# Refining a minibinder against Mut7-C ubiquitin

The target was Mut7-C ubiquitin from Thermoflexus.

Target sequence: MIEIHLYGDLRRYIGQEDPRQDAVALLPYRPGTTVAEALRDLGVPLEEARHIFINGLYDPEGMRRALREGDRIGVFPQNMTMPHIRLFAPRATREG

Starting binder sequence: MNLSKKELRKILYKEIEKELKIGKKYIDKLEENGEDPKIVKKVRLKVTDAASRKYNRVDAFLSQ

Folding the sequences together gives this model.
């Protein structure tokens, strides 16, 4: 199973707008599926999915990443400021 | 005299960032000490999820 956590206004695409509740979609893992394809399957417009966190790490190329069994994806909209982008980037990305 | 919603959001976000920095240092120590990557992932998810929920609630509250 893959967990997709939607934040901000993106939560409306799975019908959860109450800010006190998590907006989580559970998808079956299918080999070769990317984050972008999973978001498309959920009906999330890709142009609104600004920031992708994979297993708690910010990934600027996250939209193109292949999903793995048990992955937990955090998806944030463009209008949401998130200082933890800089704190939780992969070390290789930070060195680059 | 009251703070604007923008100023209040900035203050609340900085408080969340302080908590994130504490969690990040703890995660870094786990990694430096060679902790099991599955445990590190679990701790990282707890820290970042807590912050993400707080950002989400602050944004929703102040974006009325």
């Amino acid at each position: 199973m893959i967990e997709i956590h939607l934040y901000g206004d993106l939560r409306r695409y799975i019908g959860q707008e109450d800010p006190r509740q998590d907006a989580v979609a559970l998808l079956p893992y299918r080999p070769g599926t990317t984050v972008a394809e999973a978001l498309r399957d959920l009906g999330v417009p890709l142009e609104e999915a600004r920031h992708i966190f994979i297993n708690g790490l910010y990934d600027p190329e996250g939209m193109r990443r292949a999903l793995r069994e048990g992955d937990r994806i955090g998806v944030f909209p463009q209008n949401m400021t998130m200082p933890h982008i800089r704190l939780f980037a992969p070390r290789a990305t930070r060195e680059g | 005299m009251n703070l604007s919603k923008k100023e209040l959001r900035k203050i609340l976000y900085k408080e969340i960032e302080k908590e994130l920095k504490i969690g990040k240092k703890y995660i870094d120590k786990l990694e430096e000490n060679g902790e099991d990557p599955k445990i590190v992932k679990k701790v990282r998810l707890k820290v970042t999820d807590a912050a993400s929920r707080k950002y989400n609630r602050v944004d929703a509250f102040l974006s009325q």

All structures and binding effects described here were computed, not measured, and however plausible, they remain predictions.

## 1. Leu45→Ile

The change Leu45→Ile, in the binder's second helix, left predicted affinity about the same. Both side chains rested against target Asn55 and Arg72, which suggested that this spot accepted either branching pattern. The starting sequence remained the template, the best design so far and the basis for the next step.

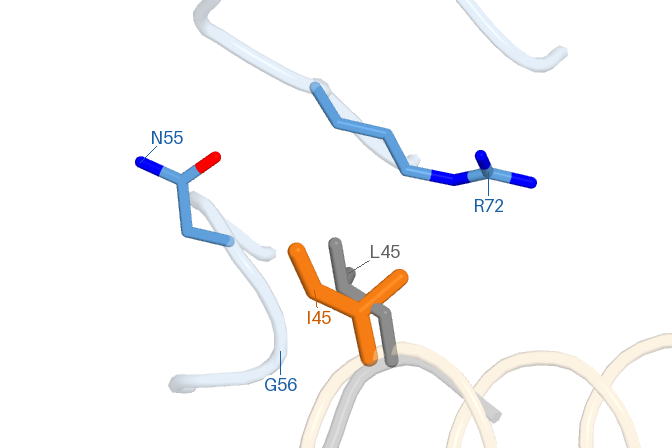
Leu45→Ile beside target Asn55, Gly56 and Arg72, with the old side chain gray, the new one orange and target residues blue. In every panel, a dashed line is a polar contact in that particular model; only those that persist from model to model count as bonds in the text.

## 2. Asp28→Glu/Tyr55→Phe

With Asp28→Glu/Tyr55→Phe, the binder scored level with the template, and neither change was kept. Position 28, in the first helix, had no lasting contact with the target in either form. In the second helix, Phe55 preserved tyrosine's contacts with target Pro83 and His84 and added Met82, so the hydroxyl appeared dispensable in this setting.

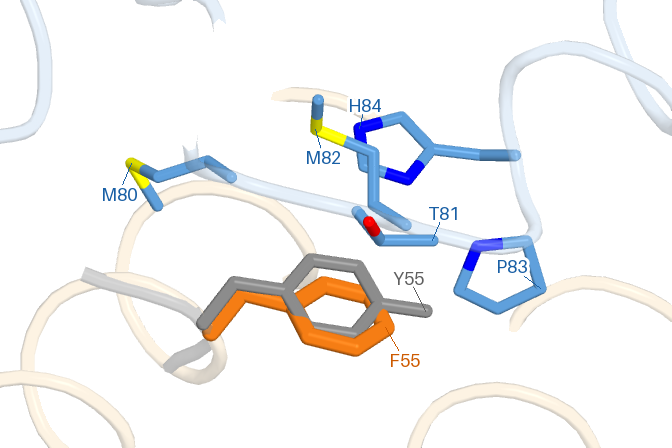
Tyr55→Phe beside the target stretch from Met80 to His84.

## 3. Lys24→His/Arg44→Ser

The pair Lys24→His/Arg44→Ser was computed to be unfavorable and was dropped. In the template, Lys24 lay against target Leu87 and Phe88, while Arg44 hydrogen-bonded to the backbone of target Asn55 and touched Gly56, Leu57 and Phe88. Shorter side chains may have failed to reach these partners, but the variant could not be placed reliably on the target, leaving its contacts unknown.

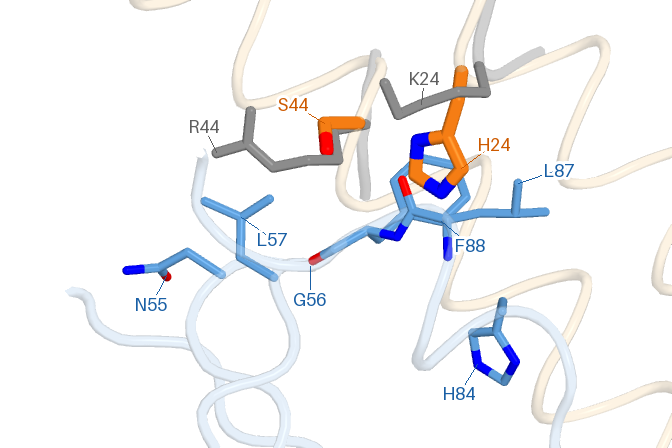
Lys24→His/Arg44→Ser, overlaid on the template's pose, near target Asn55, Gly56, Leu57, Leu87 and Phe88.

## 4. Arg53→Ser

Arg53→Ser was computed to be roughly neutral, so the template stood. A salt bridge to target Asp22 gave way to a hydrogen bond with the same residue, and binder Ser52 and Arg57 picked up contacts with target His84 and Arg20, respectively. These may have made up for the lost charge pairing.

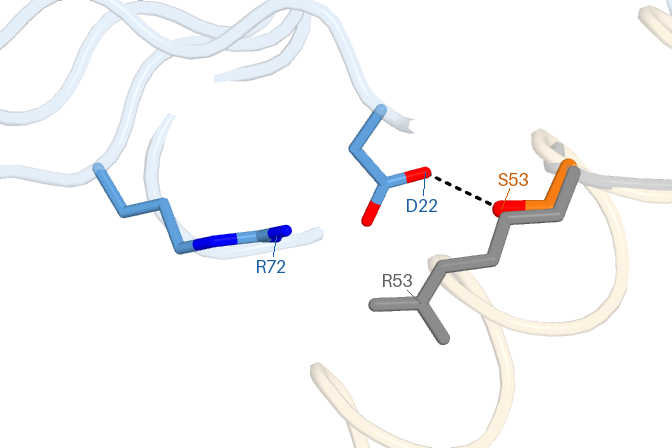
Arg53→Ser with target Asp22 and Arg72.

## 5. Ser52→Phe/Asn56→Asp

Predicted affinity increased with Ser52→Phe/Asn56→Asp, and this variant became the template. Binder Ser52 had touched target Tyr7 and Phe76; the larger phenylalanine also reached Phe53 and Phe88, settling among aromatic rings. One turn along the second helix, Asp56 retained asparagine's contact with target Tyr7 and its hydrogen bond to the Gly8 backbone, while trading a Met80 contact for a salt bridge to Arg11.

Both nonpolar burial and charge pairing could have helped, though their shares could not be separated. Target Phe88 also switched partners, leaving binder Lys24, Ile27 and Arg44 and meeting Ala51.

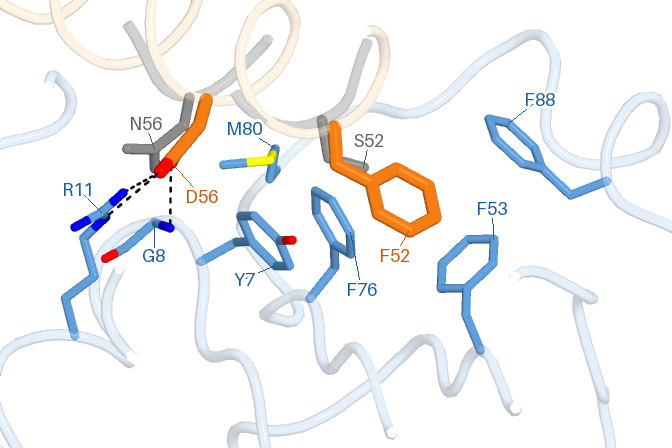
Ser52→Phe/Asn56→Asp among target Tyr7, Gly8, Arg11, Phe53, Phe76 and Phe88.

## 6. Asp49→Glu/Phe52→Ile

A binder carrying Asp49→Glu/Phe52→Ile was predicted to bind more weakly and was set aside. Glu49 maintained the salt bridge to target Arg72, and Ile52 met the same aromatic residues as phenylalanine. The partners alone therefore did not explain the decline. A branched side chain may have fitted the rings less well, or the longer acid may have been harder to position.

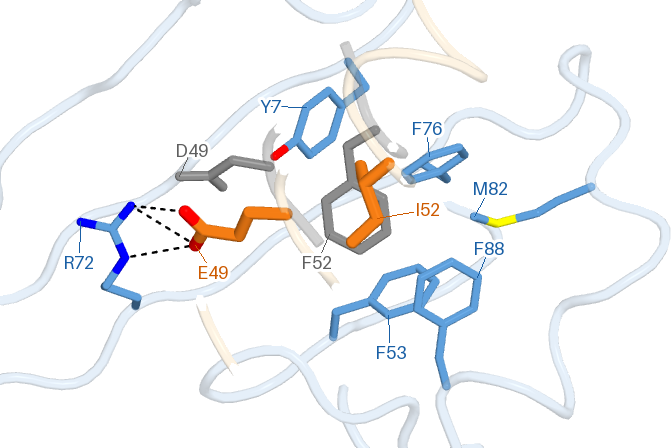
Asp49→Glu/Phe52→Ile with target Arg72, Tyr7, Phe53, Phe76 and Phe88.

## 7. Phe52→Ile/Tyr55→Leu

Phe52→Ile/Tyr55→Leu scored far below the template and was discarded. This time Ile52 did not reach target Phe88. Binder Tyr55 had lain against target Met82, Pro83 and Phe88, whereas leucine held only Met82. Removing both rings probably thinned the nonpolar core of the interface, and binder Lys24 also came close to the like charge of target Arg91.

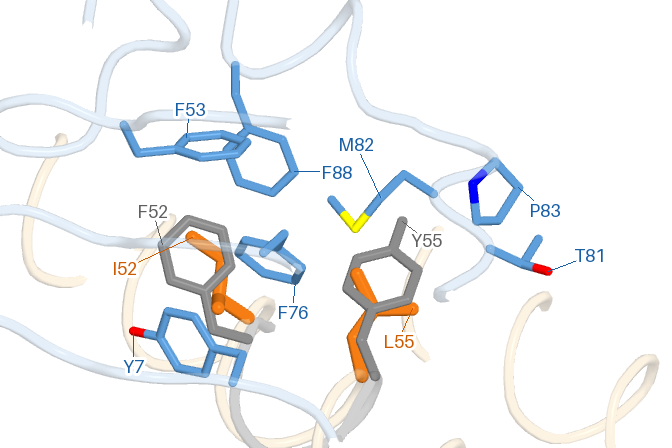
Phe52→Ile/Tyr55→Leu near target Tyr7, Phe53, Phe76, Met82, Pro83 and Phe88.

## 8. Glu32→Val/Arg53→Glu

By the model, Glu32→Val/Arg53→Glu made the design less likely to bind, and the template was retained. Valine abolished the salt bridge from binder Glu32 to target Arg91. Glu53 put a negative charge beside target Asp22, formerly arginine's partner. Since serine had been tolerated here in step 4, repulsion seemed a likelier cause than the loss of arginine itself, though Val32 may also have contributed.

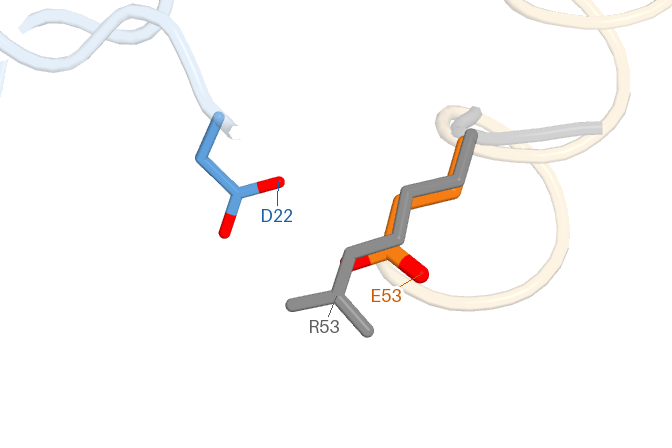
Arg53→Glu beside target Asp22.

## 9. Thr48→Ser

Thr48→Ser was computed to be favorable and joined the template. Both residues sat against target Gly56 and Phe88 from the second helix, and elsewhere binder Glu17 lost a hydrogen bond to target His84. The contacts offered no clear reason for the gain, although removing a methyl group may have eased crowding.

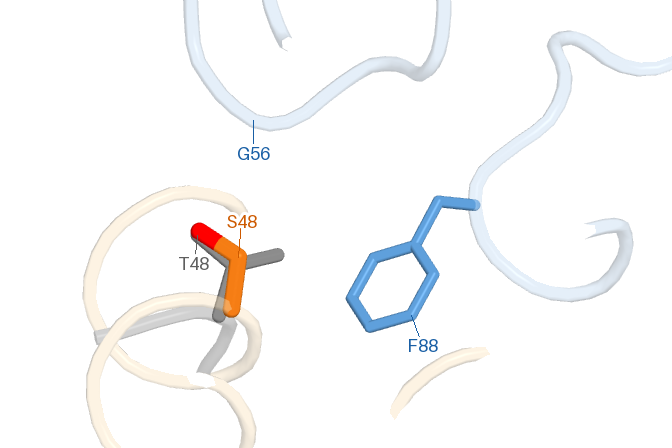
Thr48→Ser with target Gly56 and Phe88.

## 10. Arg44→Gln/Tyr55→His

Predicted affinity decreased with Arg44→Gln/Tyr55→His, so the pair was not adopted. Gln44 kept target Leu57 but lost Gly56. His55 still touched target Met82, but left Pro83 and Phe88 for Met80, and its hydrogen bond went to the backbone of Thr81 instead of Pro83. The smaller, more polar ring may have covered this nonpolar patch poorly, though either change could have been responsible.

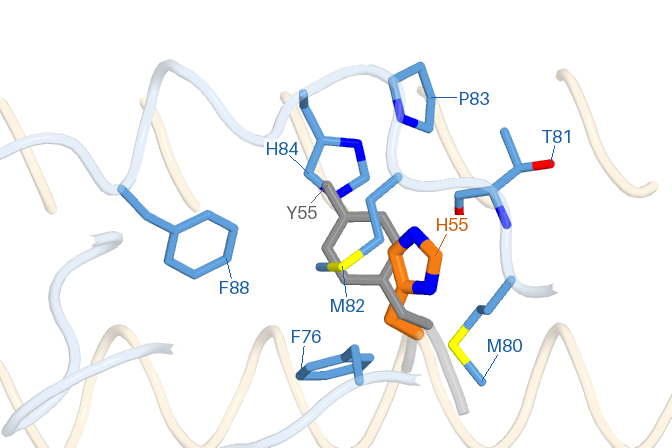
Tyr55→His near target Met80, Thr81, Met82, Pro83 and Phe88.

## 11. Glu17→Thr/Phe52→Met

The Glu17→Thr/Phe52→Met variant scored below the template and went no further. Thr17 still touched target His84, and Met52 met the same aromatic cluster as phenylalanine, but binder Tyr13 lost its hold on target Thr81. Flexible methionine may have been a poor substitute for a rigid ring, or the cost may have arisen in the first helix.

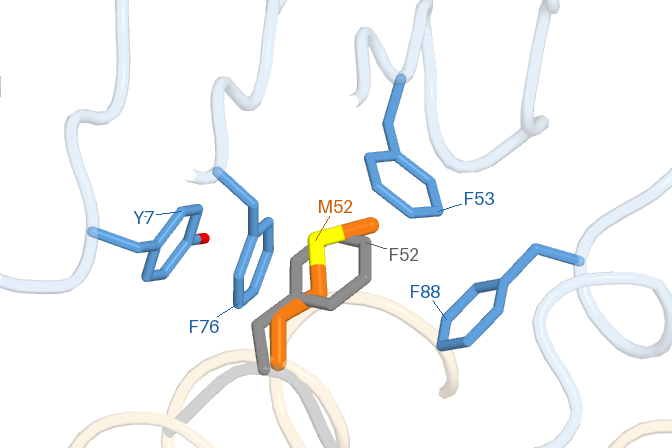
Phe52→Met among target Tyr7, Phe53, Phe76 and Phe88.

## 12. Lys41→His/Phe52→Val

With Lys41→His/Phe52→Val, the design was predicted to bind much more weakly, and both changes were rejected. His41 only grazed target Asn55, against which lysine had rested. Val52 still bordered the target's aromatic cluster but presumably filled much less of it. Binder Tyr13 and Arg44 also lost contacts, so the cost may have been spread across the interface.

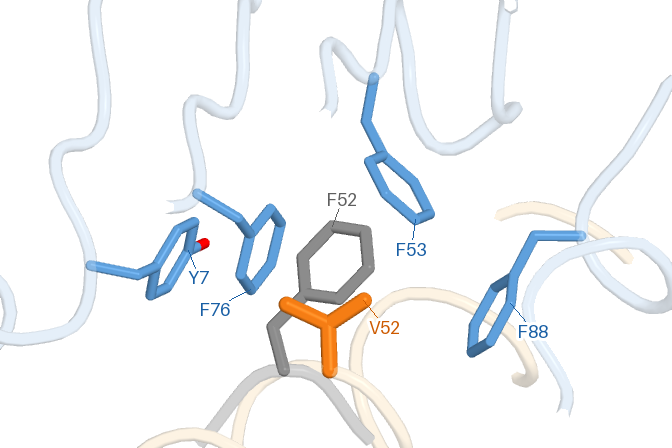
Phe52→Val with target Tyr7, Phe53, Phe76 and Phe88.

## 13. Phe52→Tyr

Phe52→Tyr was computed to be strongly unfavorable, and phenylalanine stayed. The ring's neighbors were still target Tyr7, Phe53, Phe76 and Phe88, so no lost contact accounted for the result. The only chemical difference was a hydroxyl, which probably either crowded the site or was buried without a hydrogen-bond partner to replace water.

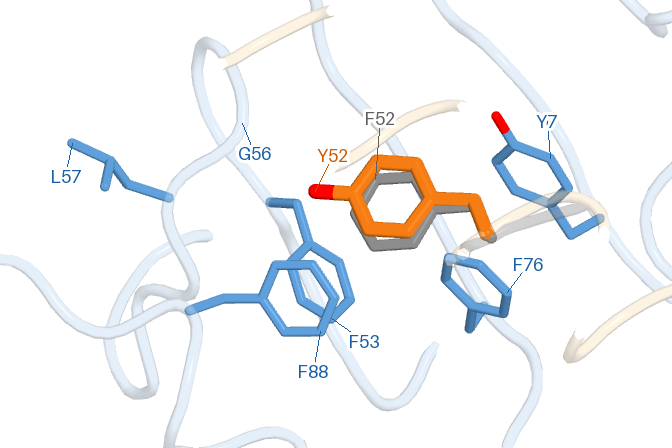
Phe52→Tyr near target Tyr7, Phe53, Gly56, Leu57, Phe76 and Phe88.

## 14. Asp56→Trp

After Asp56→Trp, the design was less likely to bind, by the model, and the template was unchanged. Tryptophan lay against target Tyr7, Arg11 and Pro19, but gave up aspartate's salt bridge to Arg11 and hydrogen bond to the Gly8 backbone. The extra bulk apparently did not repay the loss of those polar interactions.

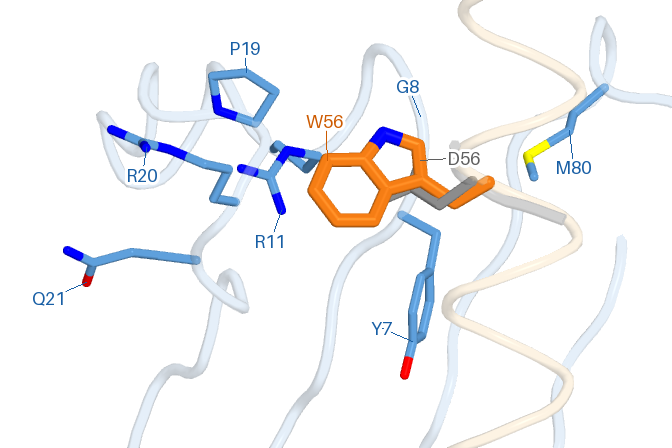
Asp56→Trp beside target Tyr7, Gly8, Arg11 and Pro19.

## 15. Glu17→Asp

Glu17→Asp decreased predicted affinity and was not carried forward. The shorter acid stayed against target His84 and even formed a hydrogen bond with it, while binder Tyr13 lost its packing against target Thr81. That loss may have mattered, but the contacts did not settle the cause. An added hydrogen bond was no guarantee of a better prediction.

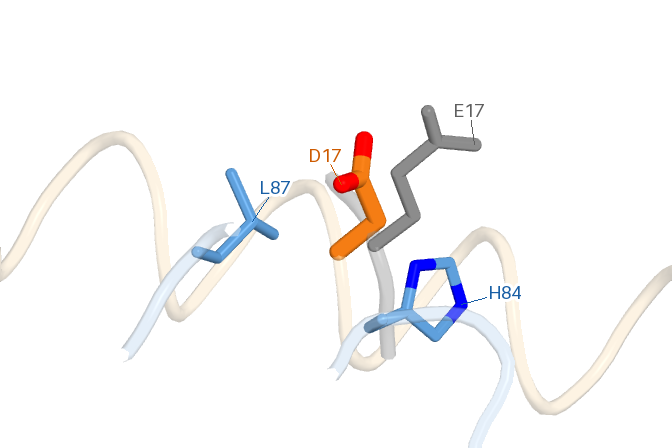
Glu17→Asp with target His84 and Leu87.

## 16. Tyr13→Asp/Glu17→Lys

The Tyr13→Asp/Glu17→Lys variant was predicted to bind more tightly and became the template. Tyr13 had touched target Thr81 and Pro83 and hydrogen-bonded to the Thr81 backbone. Asp13 instead lay against Pro83 and His84 and hydrogen-bonded to the histidine, which Lys17 touched as glutamate had.

Binder Arg9 and Leu12 now reached target Thr81, with Leu12 also meeting Pro83, while binder Lys21 left target Leu87. The first helix may have sat better along this loop, but neither change was tested alone.

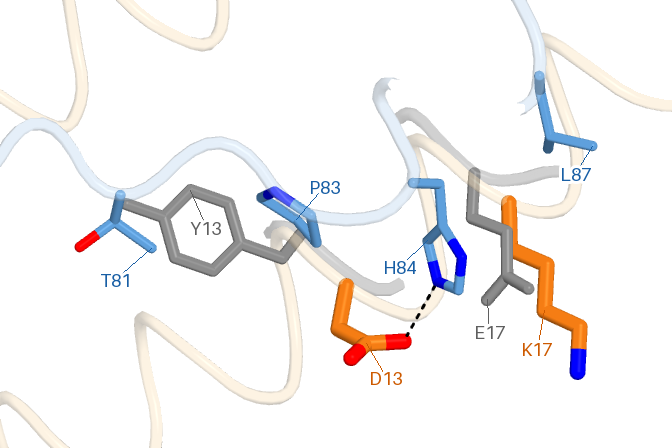
Tyr13→Asp/Glu17→Lys near target Thr81, Pro83, His84 and Leu87.

## 17. Asp56→Glu

Asp56→Glu scored below the template, so aspartate was kept. Glutamate preserved the salt bridge to target Arg11 and the hydrogen bond to the Gly8 backbone, and also reached Met80. However, binder Leu12 lost target Thr81 and Pro83, and binder Asp13 lost its hydrogen bond to target His84. Accommodating the extra methylene may have disturbed the fit of the first helix.

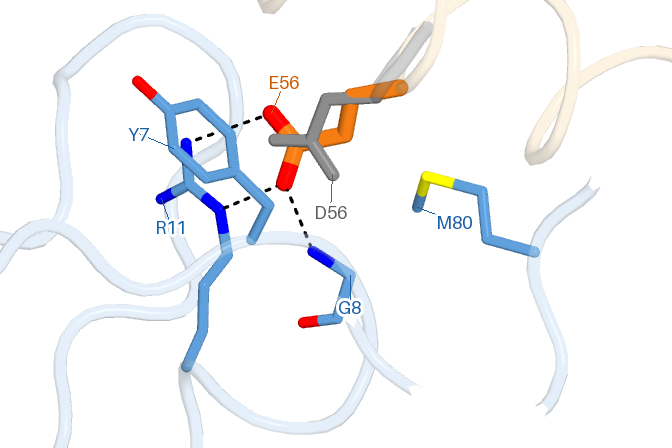
Asp56→Glu with target Tyr7, Gly8, Arg11 and Met80.

## What this target wants from a binder

The best design came from step 16 and carried Tyr13→Asp/Glu17→Lys/Thr48→Ser/Ser52→Phe/Asn56→Asp. It was predicted to bind far more tightly than the starting binder, and its interface was modelled with confidence.

Final binder sequence: MNLSKKELRKILDKEIKKELKIGKKYIDKLEENGEDPKIVKKVRLKVSDAAFRKYDRVDAFLSQ

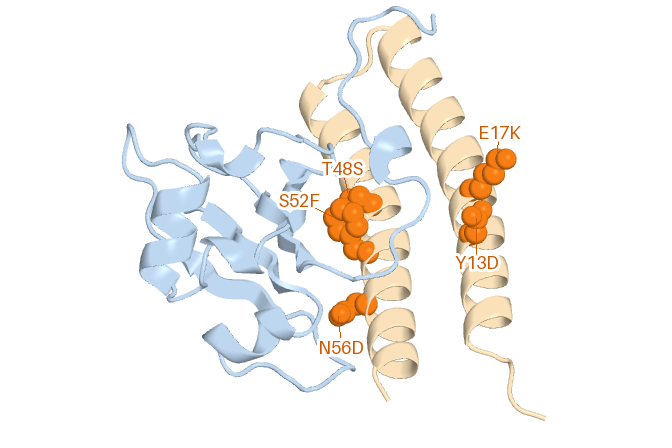
The whole final complex, with the target pale blue, the binder pale orange and side chains that differ from the start as orange spheres.

The predictions favored an aromatic core on the binder's second helix, with Phe52 among target Tyr7, Phe53, Phe76 and Phe88. Beside it, binder Tyr55 covered target Met82, Pro83 and Phe88, and phenylalanine had also served at position 55 in the starting design. At binder position 48, facing target Gly56 and Phe88, serine was preferred to threonine.

Around that core, they favored a short acid at binder position 56, paired with target Arg11 and the Gly8 backbone. Binder Asp49 and Arg53 complemented target Arg72 and Asp22, although serine had been tolerated at 53. The long, basic Lys41 and Arg44 were best retained along the target's Asn55 to Leu57 loop, on the evidence of paired changes only. On the first helix, Asp13 and Lys17 were favored together beside target His84.

The clearest things to avoid in the binder, by the model, were tyrosine at 52, tryptophan or glutamate at 56, and aspartate at 17, each tested alone. Paired changes also argued against aliphatic residues at 52, leucine or histidine at 55, and a negative charge at 53 facing target Asp22.